Improving a nanobody against an archaeal GIY-YIG nuclease

A tyrosine on one of the target's strands marked the binding site, offering a ring to pack against and a hydroxyl to hydrogen bond with. Around it lay charged helices and the loop that ends the chain. The target was an archaeal GIY-YIG nuclease family protein, possibly just one domain of it, and the binder was a 114-residue nanobody. All structures and outcomes here came from computation, and no affinity was measured.

Target sequence: MSEKKQKVERNYFRYTLKRGNKIVYFGITNNLKRRVSEHKQVGLKFTSMSKIGPAVSRQSALNWERSSKKKYKKSHKGELPEYSNR

Starting nanobody: QVQLVETGGGLVQPGGSLRLSCTASGFTVGNLDMTWYRQAPGKQRELVAVIYSGTSRANYTDSVRGRFTISRDNTKNMVYLQMNSLKPEDTAVYYCNVWDSDSWGQGTQVTVSS

This is the structural model for those sequences.
Amino acid sequence: MSEKKQKVERNYFRYTLKRGNKIVYFGITNNLKRRVSEHKQVGLKFTSMSKIGPAVSRQSALNWERSSKKKYKKSHKGELPEYSNR
Amino acid sequence: QVQLVETGGGLVQPGGSLRLSCTASGFTVGNLDMTWYRQAPGKQRELVAVIYSGTSRANYTDSVRGRFTISRDNTKNMVYLQMNSLKPEDTAVYYCNVWDSDSWGQGTQVTVSS
Repeated sequence: MSEKKQKVERNYFRYTLKRGNKIVYFGITNNLKRRVSEHKQVGLKFTSMSKIGPAVSRQSALNWERSSKKKYKKSHKGELPEYSNR
Repeated sequence: QVQLVETGGGLVQPGGSLRLSCTASGFTVGNLDMTWYRQAPGKQRELVAVIYSGTSRANYTDSVRGRFTISRDNTKNMVYLQMNSLKPEDTAVYYCNVWDSDSWGQGTQVTVSS
């Protein structure tokens, strides 16, 4: 966090992809439409995308992504979501 | 200061192979989803492959699946794209990037022609 940086943009979205009720991917992007298209282009199978809260800074989104994957591993025997698997 | 430098492009015959390299500085490639994109003349830049953070798991577009392999060397902070069974349709400038980034390097030209 930098109080000096007047150009810290909050234009990153945090999101999950799910198949049914199961999270299959944690992600961040500054362009949700393009990113959804790219996931489909590489063959990622999902039924829904959930945006997590409002847009935030890139660093905040990265911190959330890392923390979310860590929490997921703790509750899933050390496994990441299907498309974020180690 | 984030930099990405792509190398390894060149002229190759159809059916040939090339290995592209991406040298990163200013961040650790293992902590981020890393990608290769390509842009053919007169076309939009398109995603080719992604390698996911913290893993060696990858995904590819249908046009390259089974022929291209993205990989990462965290010790050298590098990302690679092994391109086999090259086709004229693979001719493009290839770029590596962090998946969430709008900052692009110069890329490396791949030309597949007999």

Residues are numbered sequentially along each chain, without an antibody numbering scheme. At the start, that tyrosine, target Y25, was met by binder D33 and Y52. The nanobody's framework lay against target E38, Q41 and V42, its CDR2 loop reached target N85, and its CDR3 loop formed salt bridges with target R34 and R58. At each step a script mutated the incumbent, the best design so far, and the variant was compared with it.

Step 1. With Y52D and N59D in CDR2, the predicted affinity of the binder for the target fell sharply. Y52 had packed against target Y25, and N59 against target V42. The variant could not be placed on the target with confidence, so its contacts were unknown. Burying short, charged side chains against a ring and a valine would plausibly be costly, but neither mutation could be blamed individually. The starting design remained the incumbent.

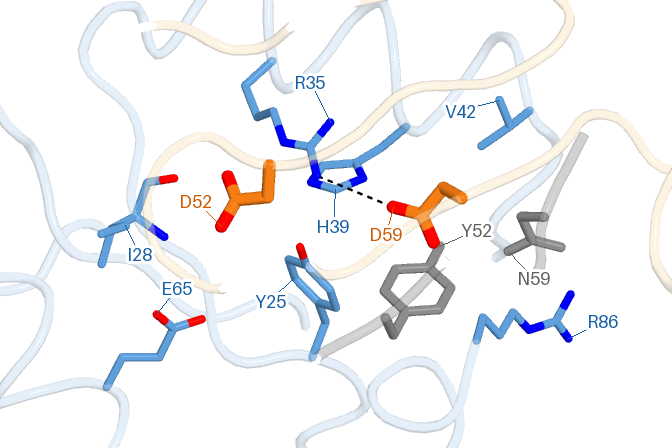
Binder N59D and Y52D near target Y25, H39 and V42, with old side chains in gray, new ones in orange and target residues in blue. In every panel, a dashed line is a polar contact in that particular model; the text follows the consensus of the predictions, so the two can differ.

Step 2. There was reason to expect that N31R, in CDR1, made binding stronger. Neither the asparagine nor the arginine held a steady contact with the target, so the contacts did not explain the gain. R31 was carried forward.

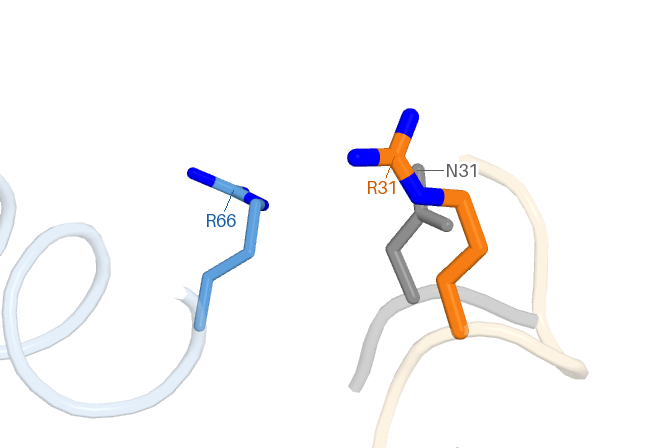
Binder N31R with target R66.

Step 3. S53M, T55L and R57H in CDR2, with W99F in CDR3, gave far weaker predicted binding than the incumbent. S53 had hydrogen bonded to target K69, T55 had rested on target N85, and R57 had bonded to the backbone of target E82. W99 had packed on target R35 and H39 and donated a hydrogen bond to target E38, which phenylalanine cannot do. No reliable pose emerged, perhaps because so many polar groups went at once. All four mutations were dropped.

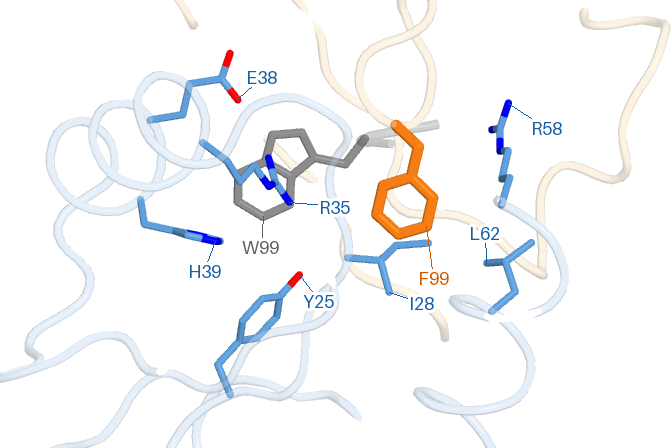
Binder W99F among target Y25, R35, E38 and H39.

Step 4. With N59L in CDR2 and D100Q in CDR3, predicted affinity rose. Where N59 had touched only target V42, leucine also reached target L44 and Y83, and binder Y52 gained contact with L44 too. Q100 gave up the aspartate's salt bridge to target R58 and its contacts with target Y12. Instead it packed on target I28 and L62, hydrogen bonded to target E65, and held R58 through its own backbone. Binder D102 also lost its salt bridge to target R34. Better nonpolar packing may have outweighed the lost charge pairs, though the two mutations shared the credit. Both were kept.

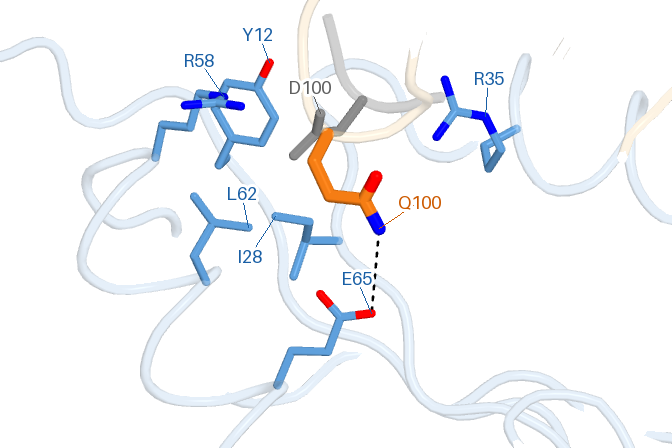
Binder D100Q among target Y12, I28, R58, L62 and E65.

Step 5. S56A and L59Q, both in CDR2, were expected to make binding much weaker. Position 56 had no lasting contact as serine or alanine. Glutamine at 59 still met target V42 but lost L44 and Y83, and binder Q100 lost its backbone bond to target R58. A polar amide on a nonpolar patch was the likelier cause, although S56A was not tested alone. The incumbent stood.

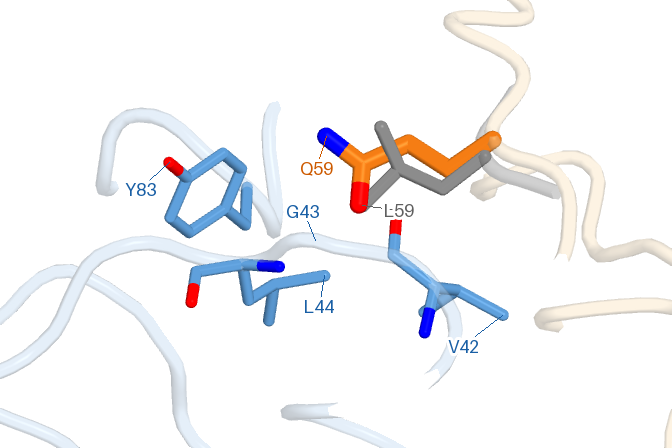
Binder L59Q beside target V42, L44 and Y83.

Step 6. Against the incumbent, L59I with Q100R was far weaker in the prediction. The variant had no dependable pose. Isoleucine changed the shape of the side chain covering target V42, L44 and Y83. Arginine at 100 might have paired with target E65, but it also brought a positive charge toward target R58. This step could not separate the two effects, and neither mutation was kept.

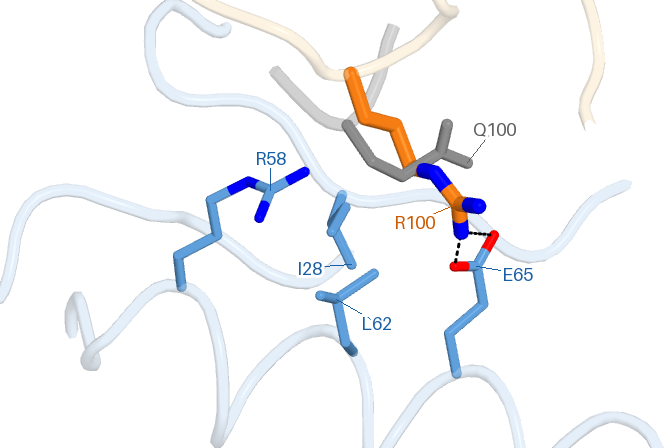
Binder Q100R near target I28, R58, L62 and E65.

Step 7. With V50L in CDR2 and D102E in CDR3, computed affinity dropped steeply. V50 had packed on target V42, and D102 had hydrogen bonded to target N30. Each mutation preserved the chemistry and added one carbon, yet no trustworthy complex was found. Crowding was possible, but there were no new contacts to confirm it. The pair was discarded.

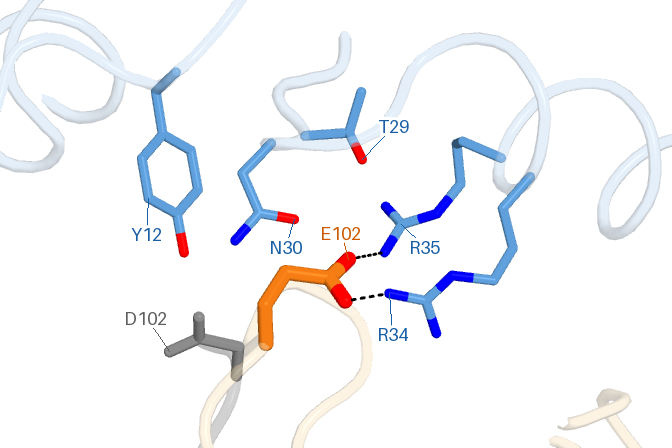
Binder D102E near target Y12, N30 and R34.

Step 8. There was reason to expect that Y52P, S53D, T55R and L59I, all in CDR2, weakened binding greatly. Proline removed a ring that had packed on target Y25, L44 and Y83, and it may have bent the loop. The other mutations altered the binder's partners for target K69, N85 and the patch around V42. The pose became uncertain, no single cause could be assigned, and the incumbent stayed.

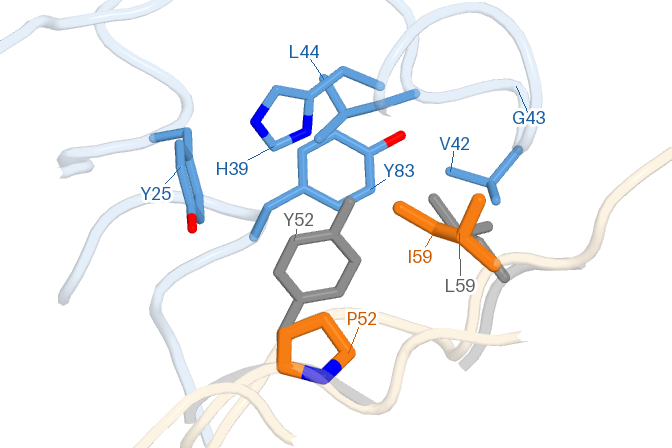
Binder L59I and Y52P, laid onto the earlier design's pose, with target Y25, V42, L44 and Y83.

Step 9. L32W and D33E in CDR1, with G54R and R57I in CDR2, gave stronger predicted binding than the incumbent. L32 had only grazed target L62, and G54 had grazed target N85 and R86. Now the backbones of binder W32, S53 and R54 bonded to N85, while binder R31 and R54 packed on R86. E33 kept the aspartate's contacts with target Y25, and I57 stayed on target Y83 but gave up the salt bridge to target E82. There were other costs: binder T55 left N85, L59 left Y83, and W99 lost its backbone bond to target R35. Binder R31 and R54 also sat near like charges, target R66 and R86 respectively. A closer fit to the target's terminal loop probably compensated, and all four mutations were carried forward.

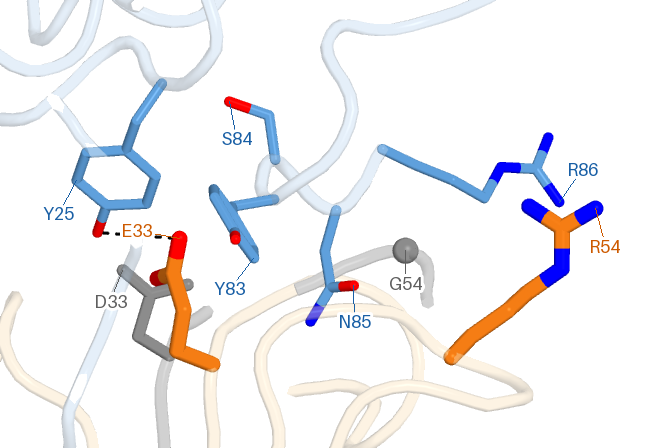
Binder D33E and G54R with target Y25, N85 and R86.

Step 10. With L59M, predicted affinity stayed about where it was. Methionine covered target V42 and L44 as leucine had, and added target G43. Elsewhere, binder R31 left target R86 and S53 lost its bond to target N85, while binder R54 moved away from the like charge of R86. A flexible nonpolar side chain seemed an adequate substitute, but without a gain L59 was retained.

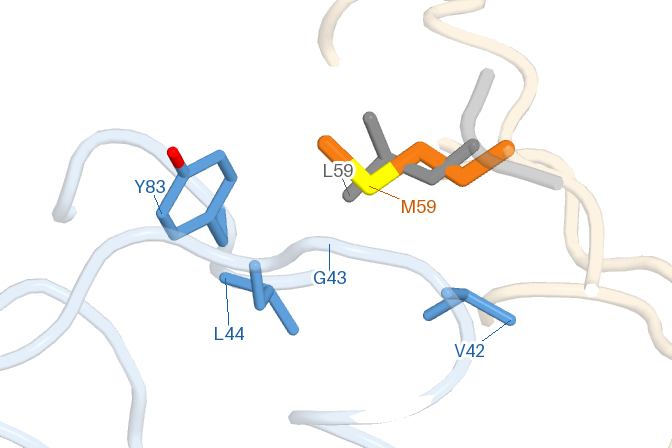
Binder L59M beside target V42, G43 and L44.

Step 11. W32S, in CDR1, was expected to make binding weaker. The backbone bond to target N85 survived, as it needed no particular side chain. However, binder R31 no longer packed on target R86, nor binder W99 on target Y25. The bulky indole may therefore have helped by holding its neighbors in position. W32 stayed.

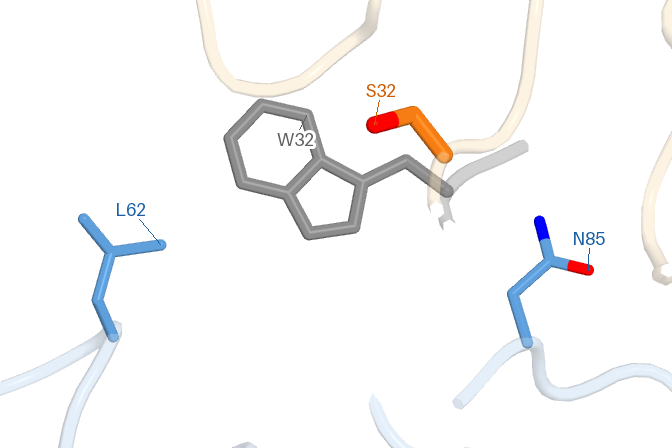
Binder W32S with target L62 and N85.

Step 12. Compared with the incumbent, L59V was weaker in the prediction. Valine still touched target V42 but fell short of L44, and binder V50 lost its own contact with V42. Being nonpolar was apparently not enough without the reach to span the patch. The mutation was dropped.

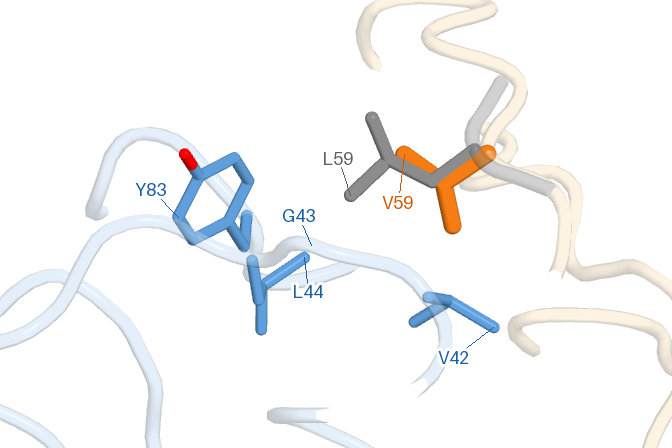
Binder L59V beside target V42 and L44.

Step 13. With G30S in CDR1 and Y52H, S53H and L59E in CDR2, predicted affinity fell a long way. G30 had only brushed target N85, to which the S53 backbone had bonded. Y52 had become central, packing on target Y25, H39, V42, L44 and Y83 and hydrogen bonding to H39 and N85. A smaller ring there and a carboxylate at 59 plausibly spoiled the nonpolar cluster, but the variant had no credible pose in which to check. None of the four was kept.

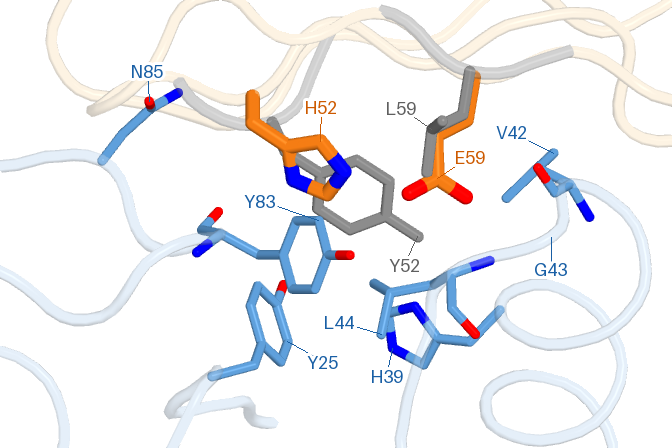
Binder Y52H and L59E, laid onto the earlier design's pose, with target Y25, H39, V42 and L44.

Step 14. There was reason to expect that E33D in CDR1, with L59F in CDR2, made binding much weaker. Phenylalanine touched more of the target than leucine had, covering V42, G43, L44 and Y83. Aspartate kept the hydrogen bond to target Y25 but packed on target N85 in place of the ring. Binder Y52 lost its bond to target H39 and S53 its bond to N85, although binder R54 gained target L80 and W99 regained its bond to target R35. Either the bulkier ring or the shorter acid could have disturbed the fit, so wider contact was no guarantee of improvement. The incumbent held.

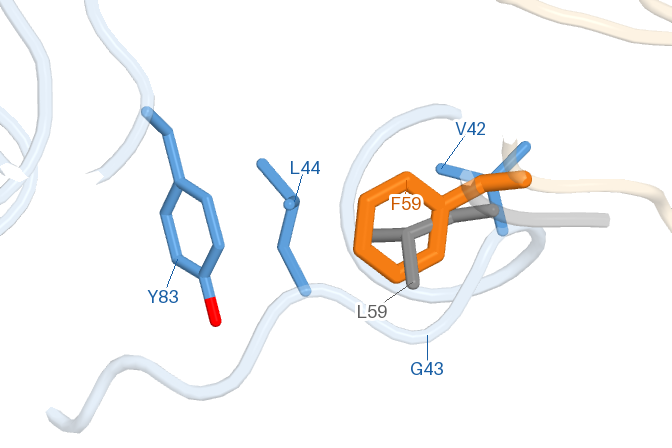
Binder L59F beside target V42, G43, L44 and Y83.

Step 15. S53M and L59Y in CDR2, with W99Y and Q100L in CDR3, were computed to bind far more weakly than the incumbent. W99 had packed on target Y25, R35 and H39, and leucine at 100 could not reproduce glutamine's bond to target E65. The CDR2 mutations added bulk beside target N85 and V42. With the pose unresolved, these remained only candidate causes, and the set was rejected.

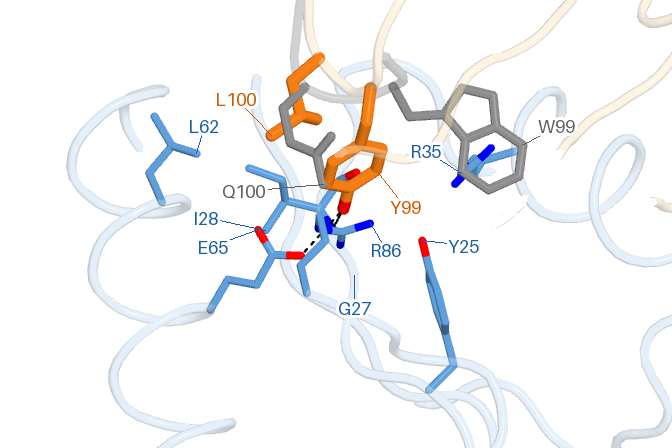
Binder W99Y and Q100L among target Y25, I28, R35 and E65.

Step 16. With L59I alone, predicted affinity fell sharply. Isoleucine kept target V42 but lost L44, while binder V50 came off V42 and binder I57 came off target Y83. Like valine, isoleucine branches next to the backbone, a shape that seemed to suit this patch poorly. The mutation may thus have contributed in steps 6 and 8 as well. Leucine was retained.

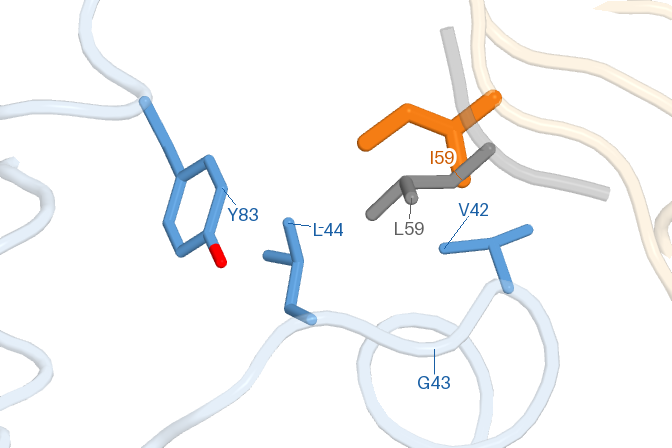
Binder L59I beside target V42, L44 and Y83.

Step 17. D102S, in CDR3, was expected to make binding stronger. The aspartate had been only faintly in touch with target Y12 and N30, and serine made no steady contact. The differences appeared in the binder's CDR1: R31 traded its packing on target R86 for a backbone-to-backbone bond, W32 packed on target N85, and E33 formed a salt bridge with target R35. R31 and E33 also escaped the like charges of target R66 and E65. Removing an unpaired acid may have let the binder settle differently. S102 was kept.

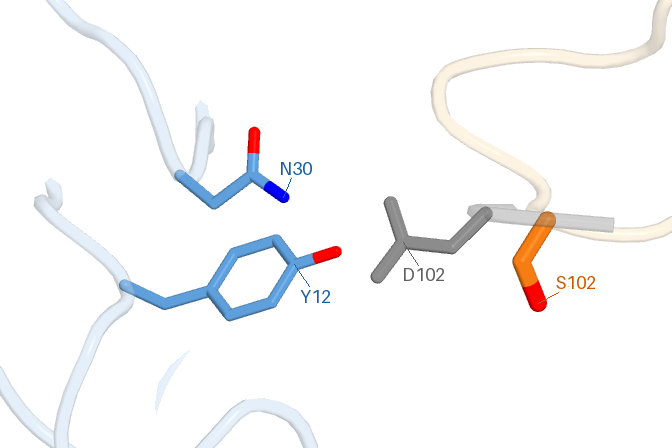
Binder D102S with target Y12 and N30.

This variant was the best overall, with a confidently modelled interface and far stronger predicted binding than the start. It carried N31R, L32W, D33E, G54R, R57I, N59L, D100Q and D102S.

Final nanobody: QVQLVETGGGLVQPGGSLRLSCTASGFTVGRWEMTWYRQAPGKQRELVAVIYSRTSIALYTDSVRGRFTISRDNTKNMVYLQMNSLKPEDTAVYYCNVWQSSSWGQGTQVTVSS

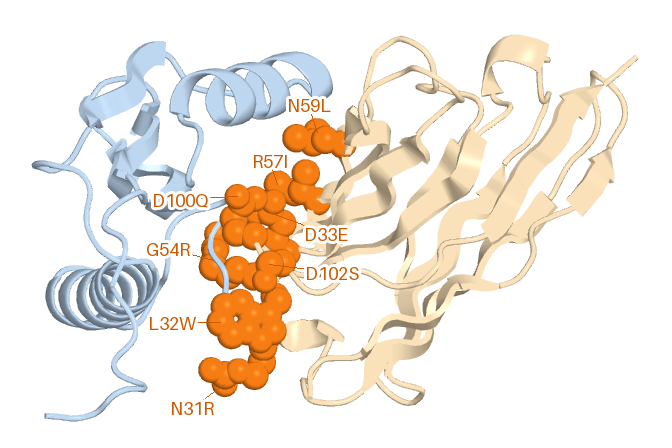
The whole final complex, with the target in pale blue, the binder in pale orange and side chains that differ from the start as orange spheres.

The predictions favored a nonpolar cover over target V42, L44 and Y83, supplied by binder V50, Y52, I57 and L59, with framework Y37, L47 and T61 on the adjoining helix. Position 59 had the clearest preference: leucine or methionine, long enough to reach target L44 and unbranched next to the backbone. Valine and isoleucine fared worse on their own, while charged residues, glutamine and aromatics lost only in combination with other mutations.

Around target Y25, the favored design had an acid at binder 33 that also paired with target R35, and a tryptophan at 99 that bonded to Y25 and packed on target I28. A neutral glutamine at 100 packed alongside it. The target's terminal loop was held largely through hydrogen bonds involving backbone atoms, from binder 31, 33 and 53 to 55. Single mutations supported arginine at 31, tryptophan over serine at 32, and serine over aspartate at 102. The predictions argued against preserving salt bridges for their own sake, and every variant that replaced binder Y52 or W99 fared far worse, although neither was ever mutated alone.